# Substitutions in an antibody Fv against an Apocrita carboxypeptidase

Target, a carboxypeptidase from Apocrita (possibly a single domain): MTTICQILCPVARLCGISWPYVPVNRRRYAQGRDGIGPGDQEWGYTSVRPGAHMFWWLYYTTANVSSSYHEKPLIIWLQGGPSASSTGFGNFMELGPLDENLRPRNYTWVKYYNMLFIDNPVGTGFSYVDSSDLLAKSMNEIGADLLVCIKNFYEKFPEFSATPAYIVGESYGGKYTAEFAKVWYEARTEK

Starting Fv, with heavy (HC) and light (LC) chains each numbered sequentially: VH: QVQLVQSGAEVKKPGSSVKVSCKASGGTLSNYAISWVRQAPGQGLEWMGGILPILGMANYAQKFQGRVTITADESTSTAYMELSSLRSEDTAVYYCARERPLPGGIIILGVGGLDIWGQGTTVTVSS VL: QSALTQPASVSASPGQSITISCTGTSSDIGYYNFVSWYQQHPGKAPKLLIFDVSNRPSGVSHRFSGSKSGNTASLTISGLQAEDEADYYCASYTGGDYVVFGTGTKVTVL

Structure prediction before any mutation:
Amino acid sequence: MTTICQILCPVARLCGISWPYVPVNRRRYAQGRDGIGPGDQEWGYTSVRPGAHMFWWLYYTTANVSSSYHEKPLIIWLQGGPSASSTGFGNFMELGPLDENLRPRNYTWVKYYNMLFIDNPVGTGFSYVDSSDLLAKSMNEIGADLLVCIKNFYEKFPEFSATPAYIVGESYGGKYTAEFAKVWYEARTEK
Amino acid sequence: QVQLVQSGAEVKKPGSSVKVSCKASGGTLSNYAISWVRQAPGQGLEWMGGILPILGMANYAQKFQGRVTITADESTSTAYMELSSLRSEDTAVYYCARERPLPGGIIILGVGGLDIWGQGTTVTVSS
Amino acid sequence: QSALTQPASVSASPGQSITISCTGTSSDIGYYNFVSWYQQHPGKAPKLLIFDVSNRPSGVSHRFSGSKSGNTASLTISGLQAEDEADYYCASYTGGDYVVFGTGTKVTVL
Repeated sequence: MTTICQILCPVARLCGISWPYVPVNRRRYAQGRDGIGPGDQEWGYTSVRPGAHMFWWLYYTTANVSSSYHEKPLIIWLQGGPSASSTGFGNFMELGPLDENLRPRNYTWVKYYNMLFIDNPVGTGFSYVDSSDLLAKSMNEIGADLLVCIKNFYEKFPEFSATPAYIVGESYGGKYTAEFAKVWYEARTEK
Repeated sequence: QVQLVQSGAEVKKPGSSVKVSCKASGGTLSNYAISWVRQAPGQGLEWMGGILPILGMANYAQKFQGRVTITADESTSTAYMELSSLRSEDTAVYYCARERPLPGGIIILGVGGLDIWGQGTTVTVSS
Repeated sequence: QSALTQPASVSASPGQSITISCTGTSSDIGYYNFVSWYQQHPGKAPKLLIFDVSNRPSGVSHRFSGSKSGNTASLTISGLQAEDEADYYCASYTGGDYVVFGTGTKVTVL
């Protein structure tokens, strides 16, 4: 179960799109450079716990830059509600470069910002667990999973370390943002 | 040194609206969160809402939801707060304030201490 | 969201120490470590004294210290001076309501 289409099947509309030129390659479900829509992008899974896999999707900004994408802010988007994913709802229904029918959106934040959509908690959107007993059971576990995902993101893309980052939640996503803030501060003060 | 300079005092009638400006001098509002806080005469501080100016994304305290609108203009480094359907109990001093980022330069509305305050704008609502 | 509870007033003589309490709930002060304290002199804007429970911004006297235990945050002013006479407010991140201030404490230097 390693193709981009299999990863995107929880967004059933996207599974109806033929991707004949997406090479079947084991690296694609771990991390990928190519994706749907305009501009440079990266996507992949972070193993936040054994058997728990959090999906993230980075769109580099399409704004004019003088030397690198990292000149523009990084917006980390956390969608609300256990049934509403960041990549499904925030990306395809609101702010991403393509709408839910895979058509260019006239208004998109990617024109101004680097956008990172994280499917939180595991088990929503493209994020998954190997068995249902591995689902996060508390807000504290949700925050811990997010911390692993975001720390791993900065390890993979260290150029963003000096870039201002905004963590933004919509609806129930505000609670995830608050929990991440708590866990992030605690991890920094313990180190 | 960055300063937040607010617009001047206003006298308003009940039922009208007021819009207060907050301009960064000696710096920018980009890469910060901006909060609006009011204080009625003889009363304490009350958080009304805040904005991430670079995103244009505002959030409000539940008490003010539906009456307050917070906006920002990055090109002028100015934030605005508009309060509609004014009542006499809206008579207060209105402050804008800048929030400190978290370690690593991460900005999350409401978690940072408010380290730079505007001078305050007195709004008087009377018939 | 209810304001955080502070004593209405505290007084002490110069050179003494005072502690101002700020009581919230297990959903705010008891859960998050995003508590700040502000000093306000009459007719002036508030000034940040403490952020993140116990951190002082540069330029704030070491006479001011902050802590918390359970659902209560505390501001301690040691070596009380005449210029410390002011109103003091705590604030806490609360998640869904973002920021809530305390009821305020008037400090009088006798």

All structures and effects described here come from computational prediction, and none has been confirmed by experiment.

## LC Tyr31Ile

LC Tyr31 lies in CDR-L1 and has no assignable contacts, because the starting design cannot be placed reliably on the target. With isoleucine, the variant is a poorer predicted binder. Its placement is just as uncertain, so contacts cannot explain the result.

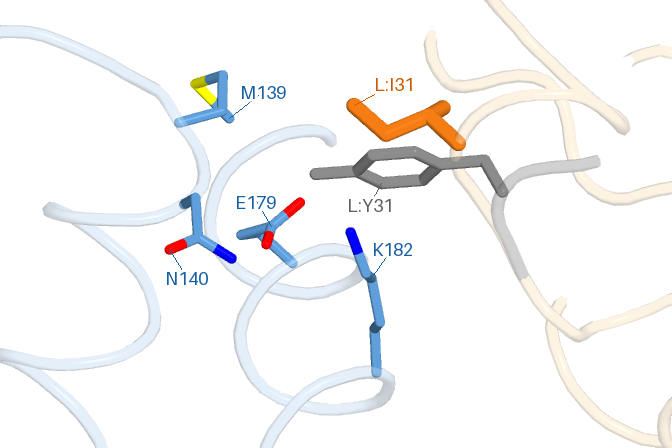
LC Tyr31Ile near target Met139, Asn140, Glu179 and Lys182, with the old side chain in gray, the new one in orange and the target's residues in blue. Dashes in these pictures mark polar contacts in a single prediction; the text follows the consensus of the predictions, so the two can differ.

## HC Ile106Leu

HC Ile106, in CDR-H3, likewise has no known partners. Changing it to leucine is expected to reduce affinity. The substitution keeps size and hydrophobicity while moving the branch point, but without a dependable pose its effect on packing is unknown.

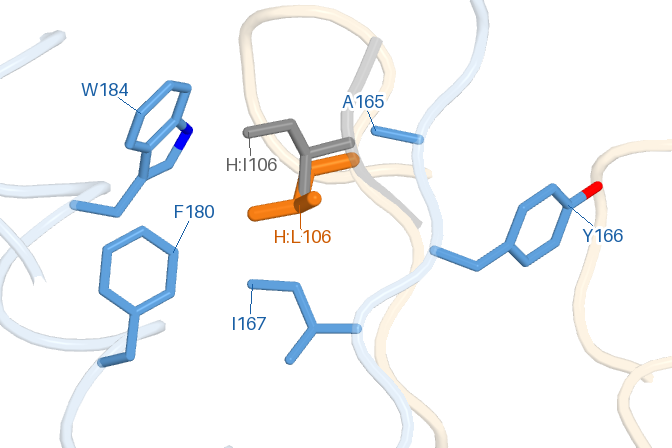
HC Ile106Leu with target Ala165, Tyr166, Ile167, Phe180 and Trp184.

## LC Tyr98His

LC Tyr98 belongs to CDR-L3, and its contacts are also undefined. The modelled interface improves with histidine, and this variant becomes the current lead. The Fv can now be placed on the target, yet LC His98 makes no consistent contact with it. Any benefit is probably indirect, perhaps through the shape of the loop.

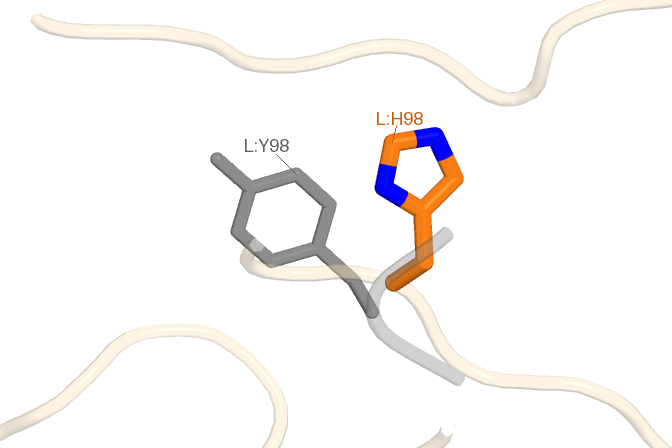
LC Tyr98His, with no target residue near enough to be drawn.

## LC Gly96Asp

In the current lead, LC Gly96 of CDR-L3 only grazes target Gly174 and Ala178. Aspartate is expected to enhance affinity and is carried forward. It forms a salt bridge with Lys175 on the target helix, while HC Leu102 gains contact with target Ala181 and LC Phe34 with target Lys182. The charge pairing is plausible, but simply replacing a flexible glycine may be what settles the loop.

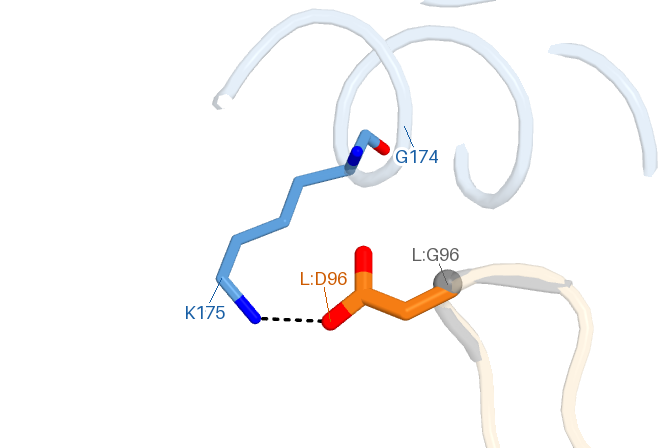
LC Gly96Asp beside target Gly174 and Lys175.

## LC Tyr32Thr

LC Tyr32, in CDR-L1, rests against Ala178 and Lys182 of the target helix. Threonine is predicted to be damaging. It keeps no stable contact, and neighboring LC Tyr31 also loses its packing against target Lys182. The side chain is probably too short to reach the helix.

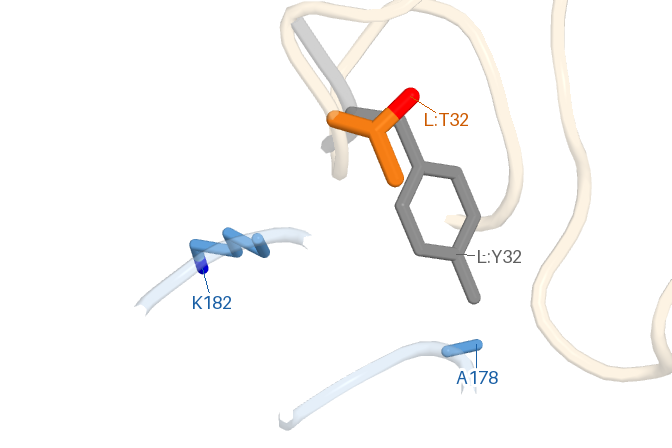
LC Tyr32Thr with target Ala178 and Lys182.

## HC Leu52Ile

HC Leu52 of CDR-H2 packs against Tyr166 on a target strand. The modelled interface deteriorates with isoleucine, and the current lead stands. The contact with target Tyr166 survives, so the cause is unclear, though branching closer to the backbone may fit less comfortably.

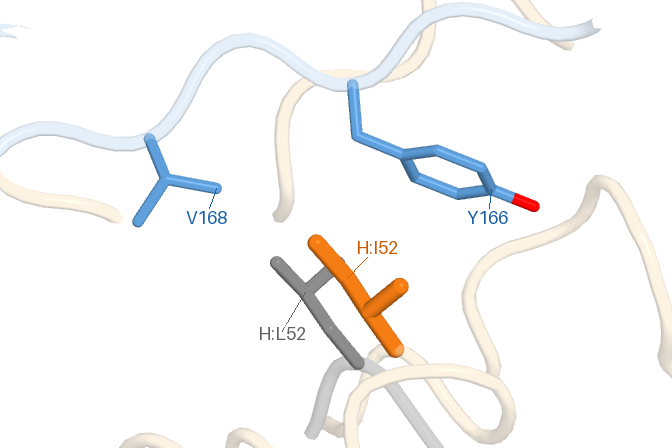
HC Leu52Ile with target Tyr166 and Val168.

## HC Gly105Asn

HC Gly105, in CDR-H3, shares a main-chain hydrogen bond with target Ala165. The asparagine variant is a better predicted binder and takes over as the current lead. It retains that bond, adds one to the backbone of target Ala162 and packs against target Pro164, which HC Ile107 now also contacts. A small polar side chain seems well suited to the accessible backbone where the target's loop runs into the strand.

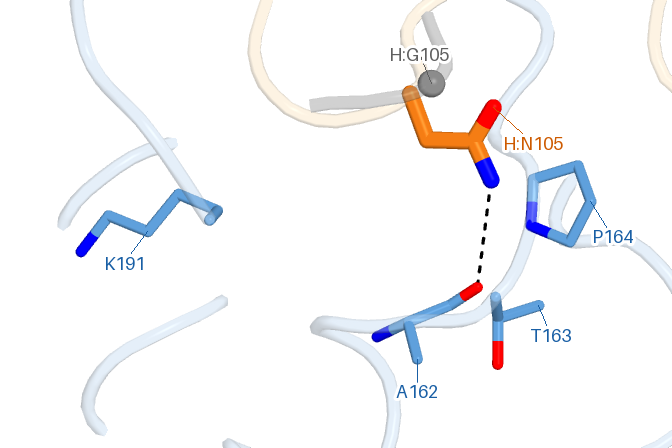
HC Gly105Asn with target Ala162, Thr163, Pro164 and Lys191.

## HC Met57Phe

HC Met57 of CDR-H2 lies against target Trp77, Trp109 and Val168. Phenylalanine is predicted to be tolerated without a gain, so methionine stays. Of those partners the ring keeps only Val168, while LC Asn33 picks up packing against target Tyr185 and LC Asp52 a backbone hydrogen bond to it. These distant gains may offset the local losses.

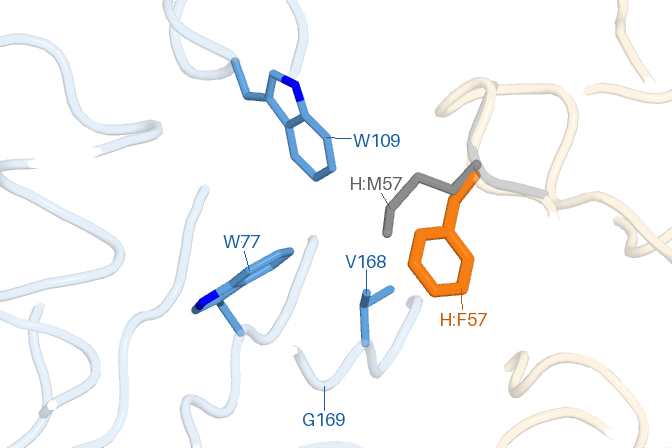
HC Met57Phe with target Trp77, Trp109, Val168 and Gly169.

## LC Asp97Val

LC Asp97, in CDR-L3, has no persistent partner on the target. Valine leaves predicted affinity essentially unchanged and is not adopted. It also makes no lasting contact, which probably explains why charge matters little here. Elsewhere, LC Asn33 meets target Tyr185, and LC Asp96 loses a hydrogen bond to the backbone of target Lys175.

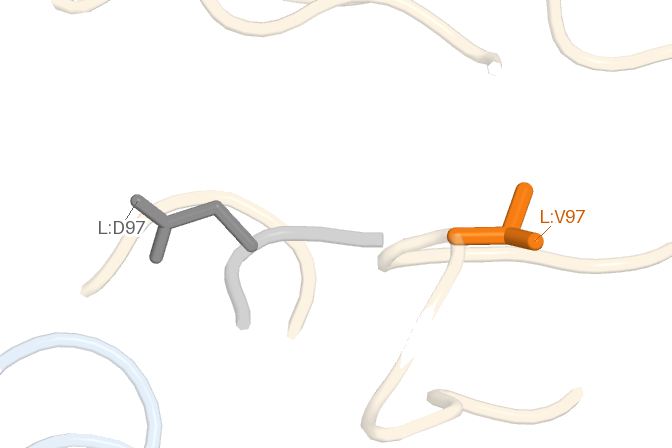
LC Asp97Val, with the old binder overlaid on the new pose and no target residue close enough to be drawn.

## HC Leu55Trp

HC Leu55 of CDR-H2 sits against target Ile75, Trp109 and Tyr113. Tryptophan is expected to reduce affinity sharply. It keeps target Ile75 and Trp109 and reaches Trp77 and Val168, but gives up Tyr113. HC Met57 loses target Trp109 and Val168, and LC Asp96 loses its hydrogen bond to the target Lys175 backbone. A new backbone hydrogen bond between HC Tyr32 and target Tyr166 does not compensate. The bulky indole appears to crowd its neighbor out of a hydrophobic patch that leucine and methionine can share.

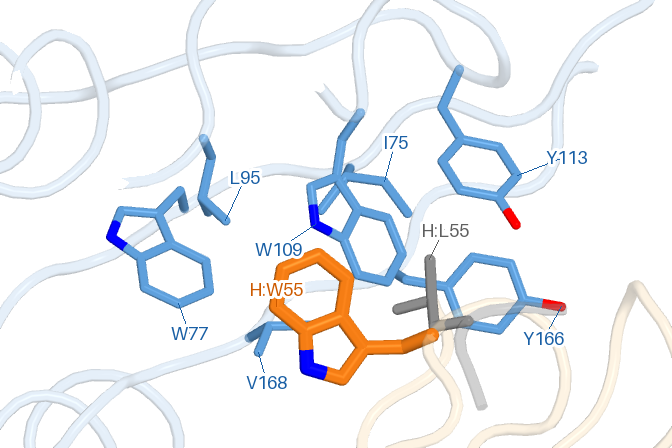
HC Leu55Trp among target Ile75, Trp77, Leu95, Trp109, Tyr113, Tyr166 and Val168.

## HC Gly104Val

HC Gly104, in CDR-H3, only brushes target Ser161 and Lys191. Valine makes this variant a poorer predicted binder. It lightly touches target Ser161 and Thr163, but the surrounding loop lets go: HC Leu102 loses target Ala181, HC Pro103 its backbone hydrogen bond to target Trp184, and HC Asn105 its packing against target Pro164. LC Asn33 and LC Asp52 again engage target Tyr185, which is not enough. Glycine likely permits a turn that branched valine distorts.

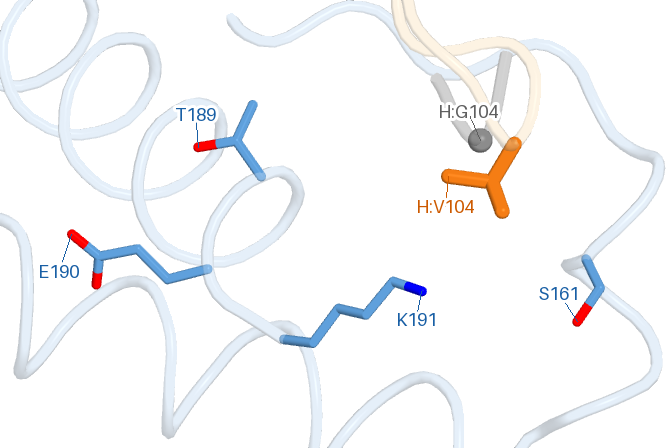
HC Gly104Val with target Ser161, Thr189, Glu190 and Lys191.

## LC Asp96Ser

LC Asp96 holds target Lys175 through a salt bridge and a hydrogen bond to its backbone. With serine the modelled interface neither improves nor deteriorates appreciably, and aspartate is retained. Serine has no consistent contact, while LC Asn33 and LC Asp52 once more meet target Tyr185. The salt bridge thus looks dispensable, and the earlier gain may owe more to removing glycine.

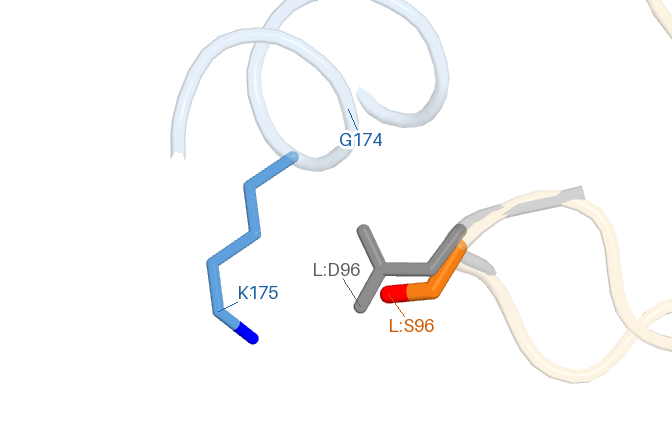
LC Asp96Ser beside target Gly174 and Lys175.

## HC Ile107Phe

HC Ile107 of CDR-H3 packs against target Pro164 and Tyr166 and forms main-chain hydrogen bonds with target Ala165 and Ile167. Phenylalanine is predicted to be neutral, leaving the current lead in place. All these contacts persist, although LC Asp96 loses its hydrogen bond to the target Lys175 backbone. Strand-like pairing depends on the main chain, which may be why either hydrophobic side chain serves.

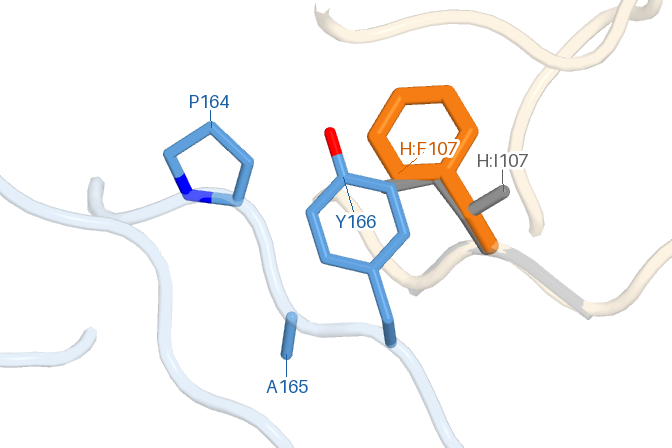
HC Ile107Phe with target Pro164, Ala165 and Tyr166.

## HC Asn31Ile/LC Tyr32Leu

HC Asn31, in CDR-H1, contacts target Pro164, and LC Tyr32 at this stage contacts target Ala178. Together the substitutions are predicted to be advantageous, and both enter the current lead. HC Ile31 just skims target Tyr166, while LC Leu32 packs against target Lys182. LC Asn33 and LC Asp52 engage target Tyr185, and LC Asp96 releases target Lys175. This variant alone cannot show which substitution is responsible.

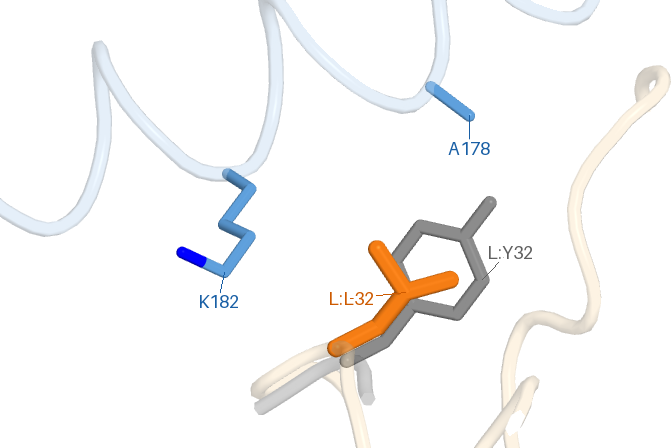
The LC Tyr32Leu substitution with target Ala178 and Lys182.

## LC Leu32Tyr

LC Leu32 rests against target Lys182. Restoring tyrosine, with HC Ile31 still present, is expected to make little difference to affinity, so leucine remains. Tyrosine contacts target Ala178 and Lys182, and the salt bridge from LC Asp96 to target Lys175 returns, but LC Phe34 loses target Lys182. Both leucine and tyrosine seem long enough to reach the helix. The preceding gain therefore probably comes from HC Asn31Ile, though its faint contact does not explain why.

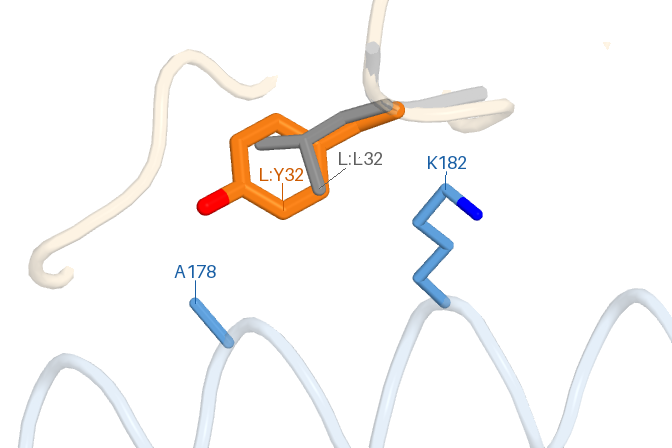
LC Leu32Tyr with target Ala178 and Lys182.

## The resulting design

The best design overall carries HC Asn31Ile/Gly105Asn and LC Tyr32Leu/Gly96Asp/Tyr98His. It is a far better predicted binder than the start, and its interface is modelled with confidence.

Final Fv: VH: QVQLVQSGAEVKKPGSSVKVSCKASGGTLSIYAISWVRQAPGQGLEWMGGILPILGMANYAQKFQGRVTITADESTSTAYMELSSLRSEDTAVYYCARERPLPGNIIILGVGGLDIWGQGTTVTVSS VL: QSALTQPASVSASPGQSITISCTGTSSDIGYLNFVSWYQQHPGKAPKLLIFDVSNRPSGVSHRFSGSKSGNTASLTISGLQAEDEADYYCASYTGDDHVVFGTGTKVTVL

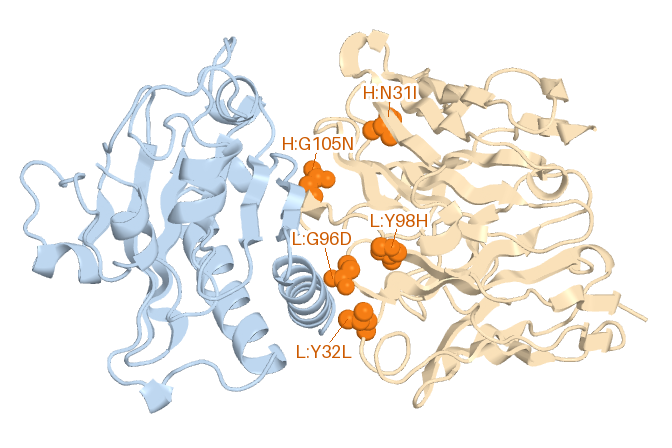
The whole final complex, with the target in pale blue, the binder in pale orange and the side chains that differ from the start as orange spheres.

## What this target wants from a binder

The predictions favor a CDR-H3 that runs along the target strand, with HC Asn105 and HC Ile107 pairing their backbones with target Ala165 and Ile167. They favor glycine at HC 104, asparagine at HC 105 to reach the target Ala162 backbone, and a hydrophobic residue such as isoleucine or phenylalanine at HC 107. HC Leu102, Pro103, Ile106 and Ile108 add nonpolar packing against target Ile167 and the helix around Ala181 and Trp184.

In CDR-H2, the modelled interface relies on medium-sized hydrophobic side chains. HC Leu52, Ile54, Leu55 and Met57 together cover target Pro73, Ile75, Trp109, Tyr113, Tyr166 and Val168, and phenylalanine is tolerated at HC 57.

The light chain lines the target helix from Ala178 to Tyr185, using LC Tyr31, Leu32, Asn33, Phe34, Asp52 and Tyr93. LC Tyr31 hydrogen bonds to target Glu179, and LC 32 appears to need the reach of leucine or tyrosine. Aspartate or serine at LC 96, histidine at LC 98 and probably isoleucine at HC 31 are also favored, though direct contacts explain little of their benefit.

The predictions argue most strongly against tryptophan at HC 55. They also disfavor valine at HC 104, threonine at LC 32 and isoleucine at HC 52, as do the less certain early models for isoleucine at LC 31 and leucine at HC 106.